# Shaping a nanobody to the surface of DsrE

The site on the bacterial sulfur reduction protein DsrE poses a mixed chemical problem. Short helices present aromatic and charged side chains, while neighbouring glycine-containing loops expose backbone groups. A binder must cover the nonpolar patches without leaving buried polar atoms short of hydrogen-bond partners. All structures and binding effects here are computed, and confirming them would take experiments.

Target sequence: MKKVAYLVTRAGTNELVGGCLFNTISSGHHGAQVLVMHFAEDGVYHLVKGSANGTKLSQAQAEQGVRLLACECSVKNRGLEKLLIDGVEIGHFAEFYAAAEEADHVVAI

Starting nanobody: QVQLQESGGGLVQAGGSLRLSCAVSGITFSEAEMYWYRQAPGKQRELVAIILRDGEEYYADSAKGRFTISRDNTKNTVYLQMDNLKPEDTAVYYCNALRGFEMYWGQGTQVTVSS

Predicted starting complex, target first:
Amino acid sequence: MKKVAYLVTRAGTNELVGGCLFNTISSGHHGAQVLVMHFAEDGVYHLVKGSANGTKLSQAQAEQGVRLLACECSVKNRGLEKLLIDGVEIGHFAEFYAAAEEADHVVAI
Amino acid sequence: QVQLQESGGGLVQAGGSLRLSCAVSGITFSEAEMYWYRQAPGKQRELVAIILRDGEEYYADSAKGRFTISRDNTKNTVYLQMDNLKPEDTAVYYCNALRGFEMYWGQGTQVTVSS
């Protein structure tokens, strides 16, 4: 089974593609092991507690063991430090790179 | 096509109140998470308030106790009630909508608070 790491930098993406990806990761129908997702730039908006996508990502973390990382600068610049779902690790790209060391592929979206 | 139109800005004396509105069309408003940001001249844009699709509200520390965000899904409109305004609240105020993977910004409305 392939191991995958995601770098998520956009809030705006094609709804069909983006919706399918987050749904399949959270439901366990992805087909690969998702090791880590790192959120940066406007991608951090998907992590807001209680939001539709935040709920899906909480499920991915709890039920599929996906690690969620967020760029410290991106979170601070958007005022979201206290508003993310539980269990998100705040850090820099170096933490993502270390977490993704075992991945067969890194996918940016 | 998606449109976000802010209104309700203007000139007000310190201690006064304003109510901002943001009318939203082109998306399913009841499914959107709505944000208010502001940007003063020469400063970075900063978060003011969030209202989620289920009505849960969050406020930046600078807004707590003075500002109230609300939404009316029958009118596709988000509001920001701003009370006890201070000169430091002078800024262009922007609404932002996130619905699923669709994110949009309004054009902004100027709020000027005189001392």

Numbering runs sequentially along each chain rather than following an antibody scheme. Every swap is in the nanobody, and each candidate is built from and compared with the reference, the best design so far.

## Candidate 1

What does Phe101Tyr/Met103Phe do in CDR3?

Result: The candidate is predicted to bind much more weakly, and no reliable pose emerges. In the reference, Phe101 rests against target Gly18, Gly19, Phe22, His46 and Asn53, while Met103 covers target Ala11, Asp42 and Tyr45. An added hydroxyl might be hard to bury at 101, but either swap could be responsible.

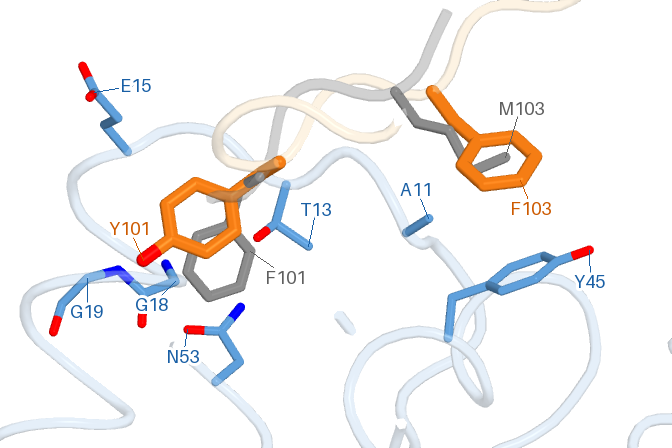
Phe101Tyr/Met103Phe near target Ala11, Gly18 and Tyr45, with old side chains gray, new ones orange and target residues blue. Each close-up shows one of several predicted models, with close polar atoms joined by dashes; the description keeps to bonds found in a majority of the models.

## Candidate 2

How does Tyr35Trp/Arg53Gly/Phe101Tyr fare, with a swap in each CDR?

Result: Predicted binding is far weaker, with no dependable placement. Tyr35 normally packs against target Tyr45, and Arg53 against target Ala52. Tryptophan enlarges one side chain and glycine removes the other. Tyr101 recurs, which raises suspicion without isolating it.

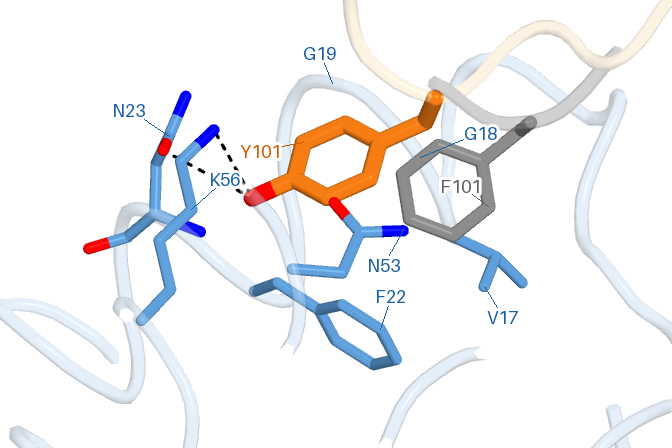
Phe101Tyr beside target Gly18, Gly19, Phe22 and Asn53.

## Candidate 3

What follows from Arg53His/Leu98Arg, in CDR2 and CDR3?

Result: This pair is predicted to bind more tightly and becomes the reference. His53 trades packing on target Ala52 for a hydrogen bond to the target's Gly50 backbone. Arg98 keeps leucine's contact with target Tyr45 and adds hydrogen bonds to target His46 and the Ala11 backbone. Both swaps plausibly help by supplying polar partners, though their shares are unknown.

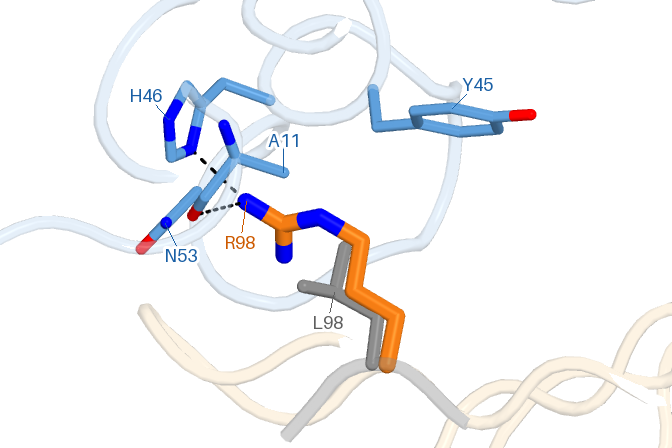
Leu98Arg among target Ala11, Tyr45, His46 and Asn53.

## Candidate 4

Where does Tyr35Ala/Arg98His lead?

Result: Much weaker binding is predicted, and the model cannot place the nanobody with confidence. Both original side chains touch target Tyr45. Alanine removes an aromatic ring and histidine is shorter than arginine, so that tyrosine may be left poorly covered.

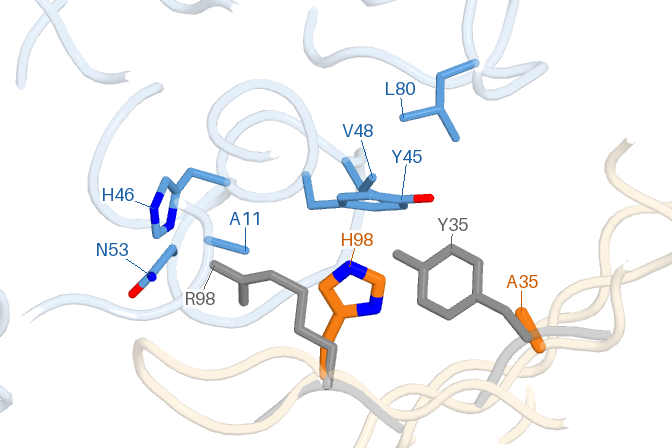
Tyr35Ala/Arg98His overlaid on the reference pose, near target Ala11, Tyr45 and His46.

## Candidate 5

What is the effect of Tyr35Ile/Ile50Thr/Gly100Phe?

Result: The nanobody is expected to bind far more weakly and has no trustworthy pose. Besides losing the Tyr35 ring, it changes CDR2's Ile50, which only grazes target Leu80 and Leu83. Gly100 hydrogen-bonds through its backbone to target Asn53, and a phenyl ring there might crowd that close approach.

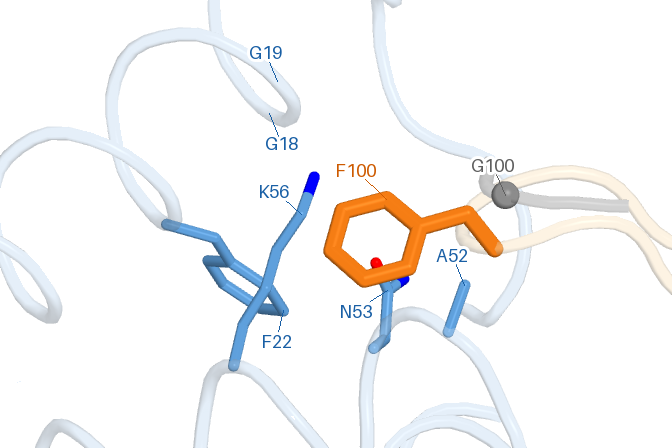
Gly100Phe overlaid on the reference pose, near target Phe22, Ala52 and Asn53.

## Candidate 6

How do the branched side chains of Tyr35Val/Ile50Val/Leu52Ile perform?

Result: They are predicted to bind much more weakly, with no settled arrangement. Valine cannot match the flat face that Tyr35 offers target Tyr45. Leu52 lies on target Gly50, where isoleucine's branching nearer the backbone could also alter the fit.

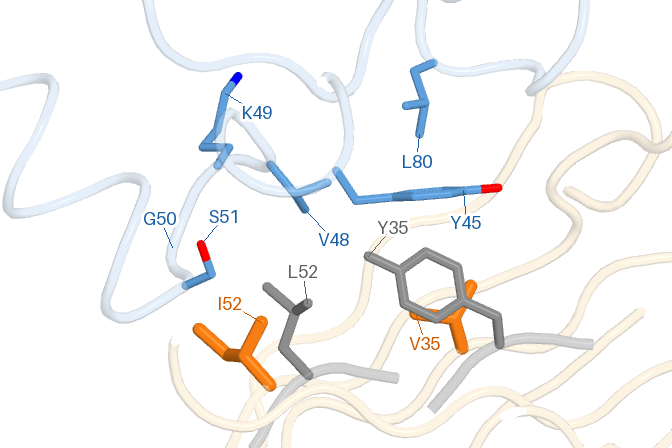
Tyr35Val/Leu52Ile near target Tyr45, Val48 and Gly50.

## Candidate 7

What happens with Leu52Ile/Phe101Val?

Result: Computed binding falls steeply, and the pose is uncertain. Valine is too short to span Phe101's contacts, which include target Thr13, Gly18 and Phe22. Ile52 also appears in the previous candidate, so neither swap can be singled out.

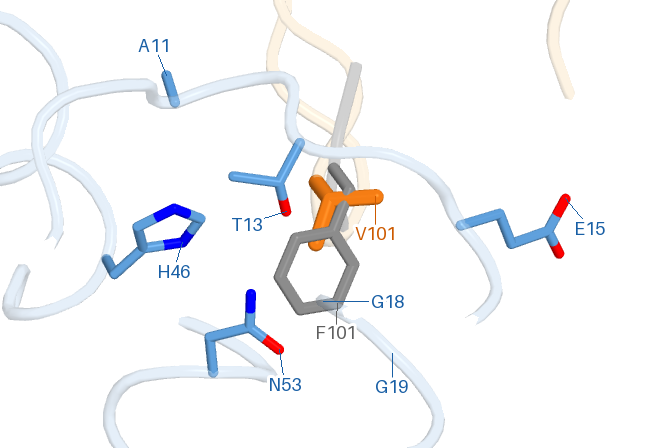
Phe101Val near target Thr13, Gly18, Gly19 and His46.

## Candidate 8

What does Tyr58Leu/Arg98Leu/Phe101Asp change?

Result: It is predicted to bind more weakly, in a shifted pose. Asp101 leaves phenylalanine's contacts for a salt bridge with target Arg10. Leu98 packs on target Ala11 and Tyr45 without arginine's hydrogen bonds, and CDR2's Leu58 merely brushes target Leu83, where tyrosine packs.

Elsewhere, the binder's Asp61 pairs with target Lys82, Gly100 exchanges target Asn53 for backbone bonds to Gly12 and Thr13, and Glu33 leaves target Ser51. The new interactions apparently do not repay the losses.

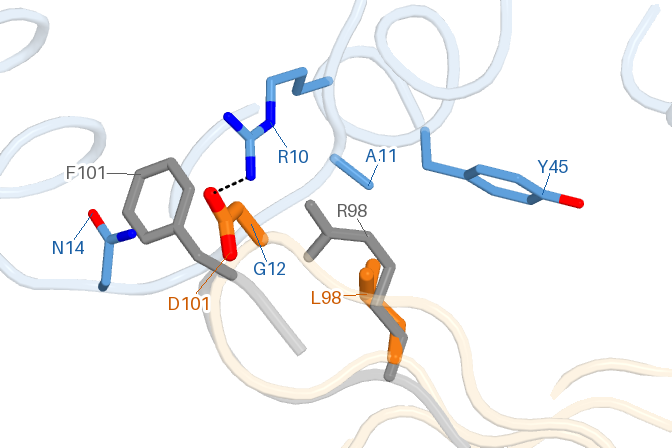
Arg98Leu/Phe101Asp near target Arg10, Ala11 and Tyr45, with the reference overlaid on the candidate's pose.

## Candidate 9

How does Tyr35Phe/Gly100Val compare?

Result: Binding is predicted to be much weaker. Yet Phe35 still packs on target Tyr45, and Val100 retains the backbone bond to target Asn53, so the contacts do not explain the drop. The missing hydroxyl or the loss of glycine's flexibility might matter.

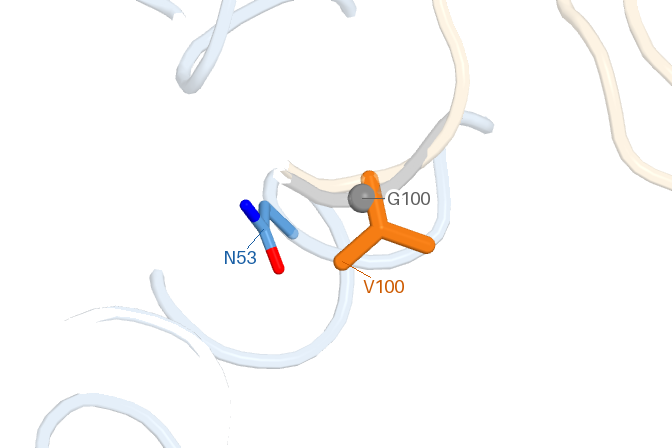
Gly100Val beside target Asn53.

## Candidate 10

What comes of Leu52Phe/His53Gln/Tyr58Phe, all in CDR2?

Result: This version is predicted to bind more weakly. Phe52 adds target Val48 to its Gly50 contact, Phe58 stays on target Leu83, and the binder's Ile50 now packs there too. Gln53, however, loses histidine's bond to target Gly50 and finds no lasting partner, a loss that may outweigh the extra packing.

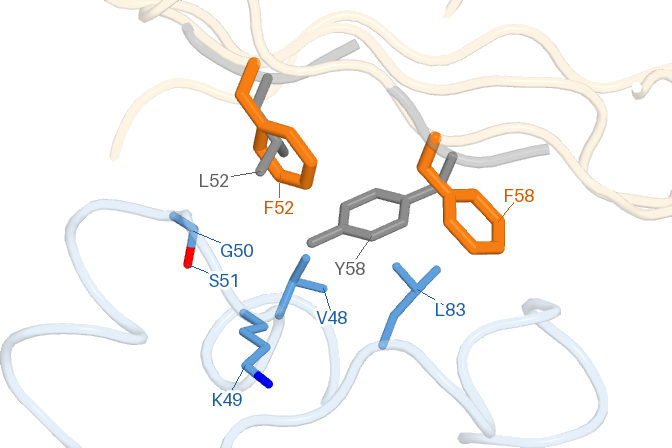
Leu52Phe/Tyr58Phe near target Val48, Gly50 and Leu83.

## Candidate 11

What does Tyr35Thr/Glu102Asp/Met103Asp bring?

Result: The prediction is far weaker binding, without a credible pose. Asp102 preserves a negative charge that already sits near target Glu15, while Asp103 introduces another where methionine touches target Asp42. Repulsion is a plausible cause, as is losing the Tyr35 ring.

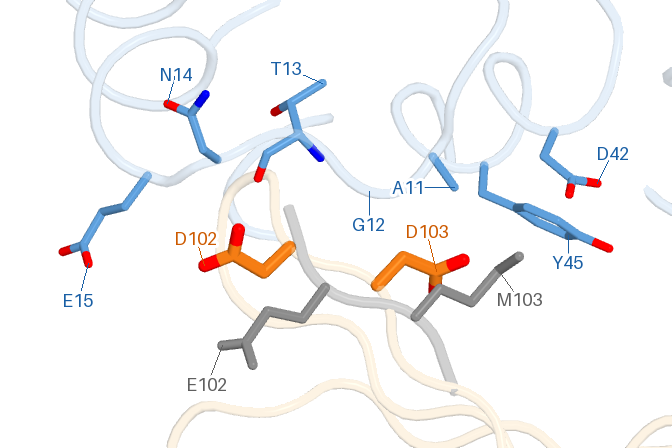
Glu102Asp/Met103Asp near target Glu15, Asp42 and Tyr45.

## Candidate 12

How does CDR3 respond to Phe101Gln/Glu102Asn/Met103Tyr?

Result: The candidate is predicted to bind much more weakly, and its position is unresolved. Gln101 replaces a well-packed ring, Asn102 removes the charge near target Glu15, and Tyr103 brings a hydroxyl to methionine's place by target Ala11, Asp42 and Tyr45. The old contacts do not reveal which change is costly.

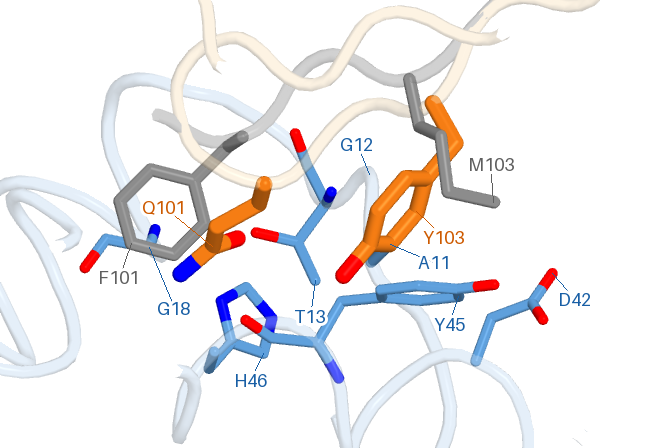
Phe101Gln/Met103Tyr overlaid on the reference pose, near target Thr13, Asp42 and Tyr45.

## Candidate 13

What is the outcome of Ile50Ser/Tyr58Phe/Arg98Tyr?

Result: Predicted affinity drops sharply, with no convincing pose. A rigid tyrosine may be unable to reproduce Arg98's bonds to target Ala11 and His46. Ser50 also removes nonpolar bulk near target Leu80 and Leu83, whereas Phe58 maintains its packing in candidate 10.

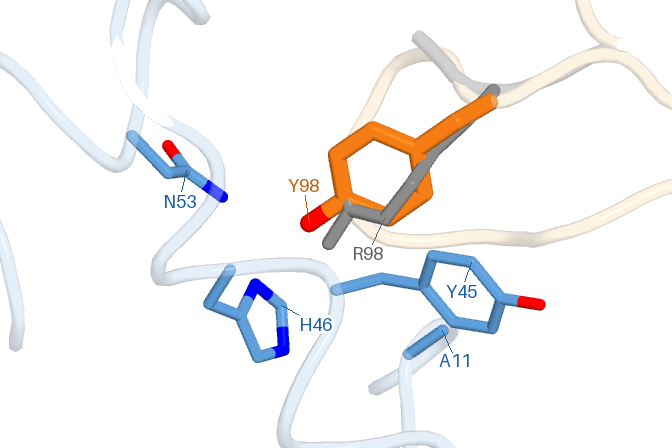
Arg98Tyr overlaid on the reference pose, near target Ala11, Tyr45 and His46.

## Candidate 14

What does Arg98His/Phe101Gln/Met103Phe do?

Result: It is predicted to bind more tightly and takes over as the reference. His98 keeps the bond to the target's Ala11 backbone and packs on Ala11, Tyr45 and His46, though the hydrogen bond to His46 goes. Gln101 retains the backbone pairing with target Thr13 but now lies along Thr13, Asn14 and Glu15, a polar stretch that plausibly suits an amide. Phe103 inherits methionine's contacts, and the binder's His53 gains packing on target Ser51.

Each swap also occurs in a candidate with much weaker predicted binding (4, 12 and 1, respectively), so context matters and none earns sole credit.

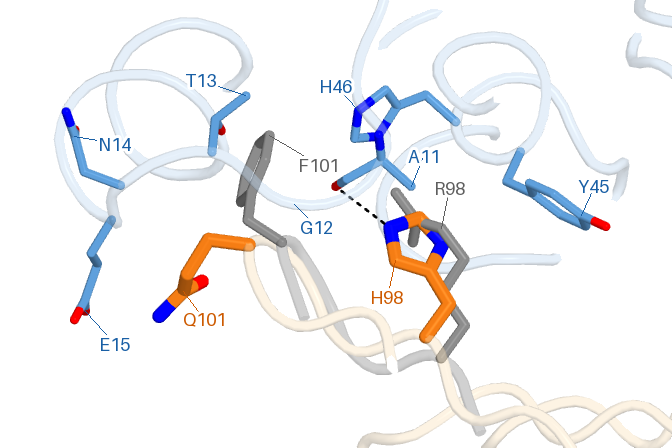
Arg98His/Phe101Gln among target Ala11, Thr13, Asn14, Glu15 and His46.

## Candidate 15

How do the charges of Tyr35Glu/Leu52Arg fare?

Result: Far weaker binding is expected, and no clear pose forms. The original side chains rest on target Tyr45 and Gly50, both uncharged. Burying charges there could cost hydration with little in return.

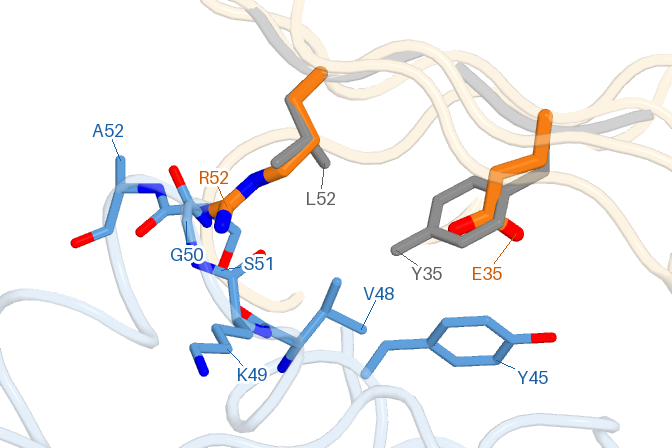
Tyr35Glu/Leu52Arg overlaid on the reference pose, near target Tyr45 and Gly50.

## Candidate 16

What follows from Glu33Asn/Gln101Tyr/Phe103Arg?

Result: This combination is predicted to bind much more weakly and lacks a reliable pose. In the reference, CDR1's Glu33 touches target Ser51 and hydrogen-bonds to the Ala52 backbone, which the shorter asparagine may not reach. Arg103 could in principle pair with target Asp42, but it sacrifices a ring against Tyr45. Tyr101 again accompanies a large loss.

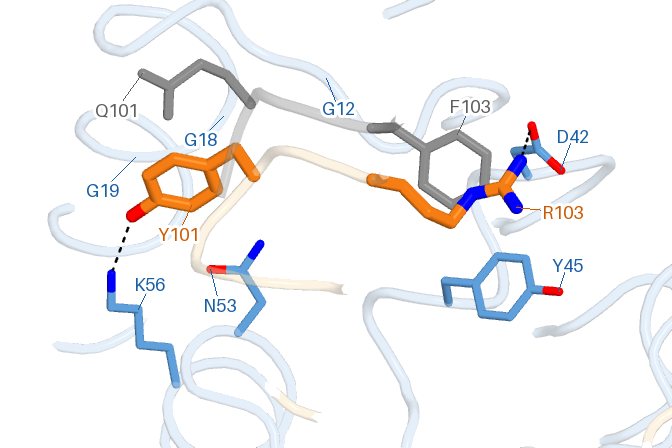
Gln101Tyr/Phe103Arg near target Gly18, Asp42 and Tyr45.

## The final design

Candidate 14 is the best overall, carrying Arg53His/Leu98His/Phe101Gln/Met103Phe relative to the start. It is predicted to bind much more tightly than the starting nanobody, although the modelled interface is only moderately certain.

Final sequence: QVQLQESGGGLVQAGGSLRLSCAVSGITFSEAEMYWYRQAPGKQRELVAIILHDGEEYYADSAKGRFTISRDNTKNTVYLQMDNLKPEDTAVYYCNAHRGQEFYWGQGTQVTVSS

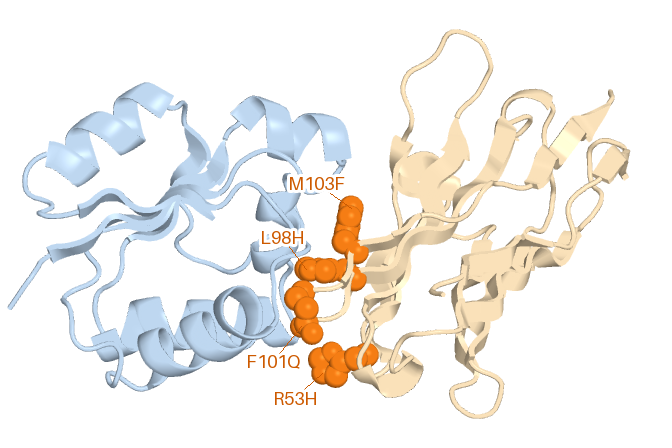
The whole complex, with the target pale blue, the nanobody pale orange and side chains that differ from the start as orange spheres.

## What this target wants

The predictions favor surrounding target Tyr45 with the binder's Tyr35, His98 and Phe103, while framework Tyr37 hydrogen-bonds to it and to the target's Arg78 backbone. Position 98 does best with a side chain that both packs and bonds to the target's Ala11 backbone, as arginine and histidine can. Position 103 suits uncharged, nonpolar methionine or phenylalanine. At 101, both phenylalanine and glutamine preserve backbone pairing with target Thr13 while using different surfaces.

Along target residues 49 to 52, the models favor Glu33, Leu52, His53 and Tyr58, which combine close packing with hydrogen bonds to exposed backbone. Tyr58 also covers target Leu83, and framework Leu47 rests on target Gly79.

The predictions discourage replacing Tyr35 or Gly100, placing tyrosine at 101, and putting a charge at 103. Every such candidate has much weaker computed binding, but each carries other swaps too, so these warnings remain inferences.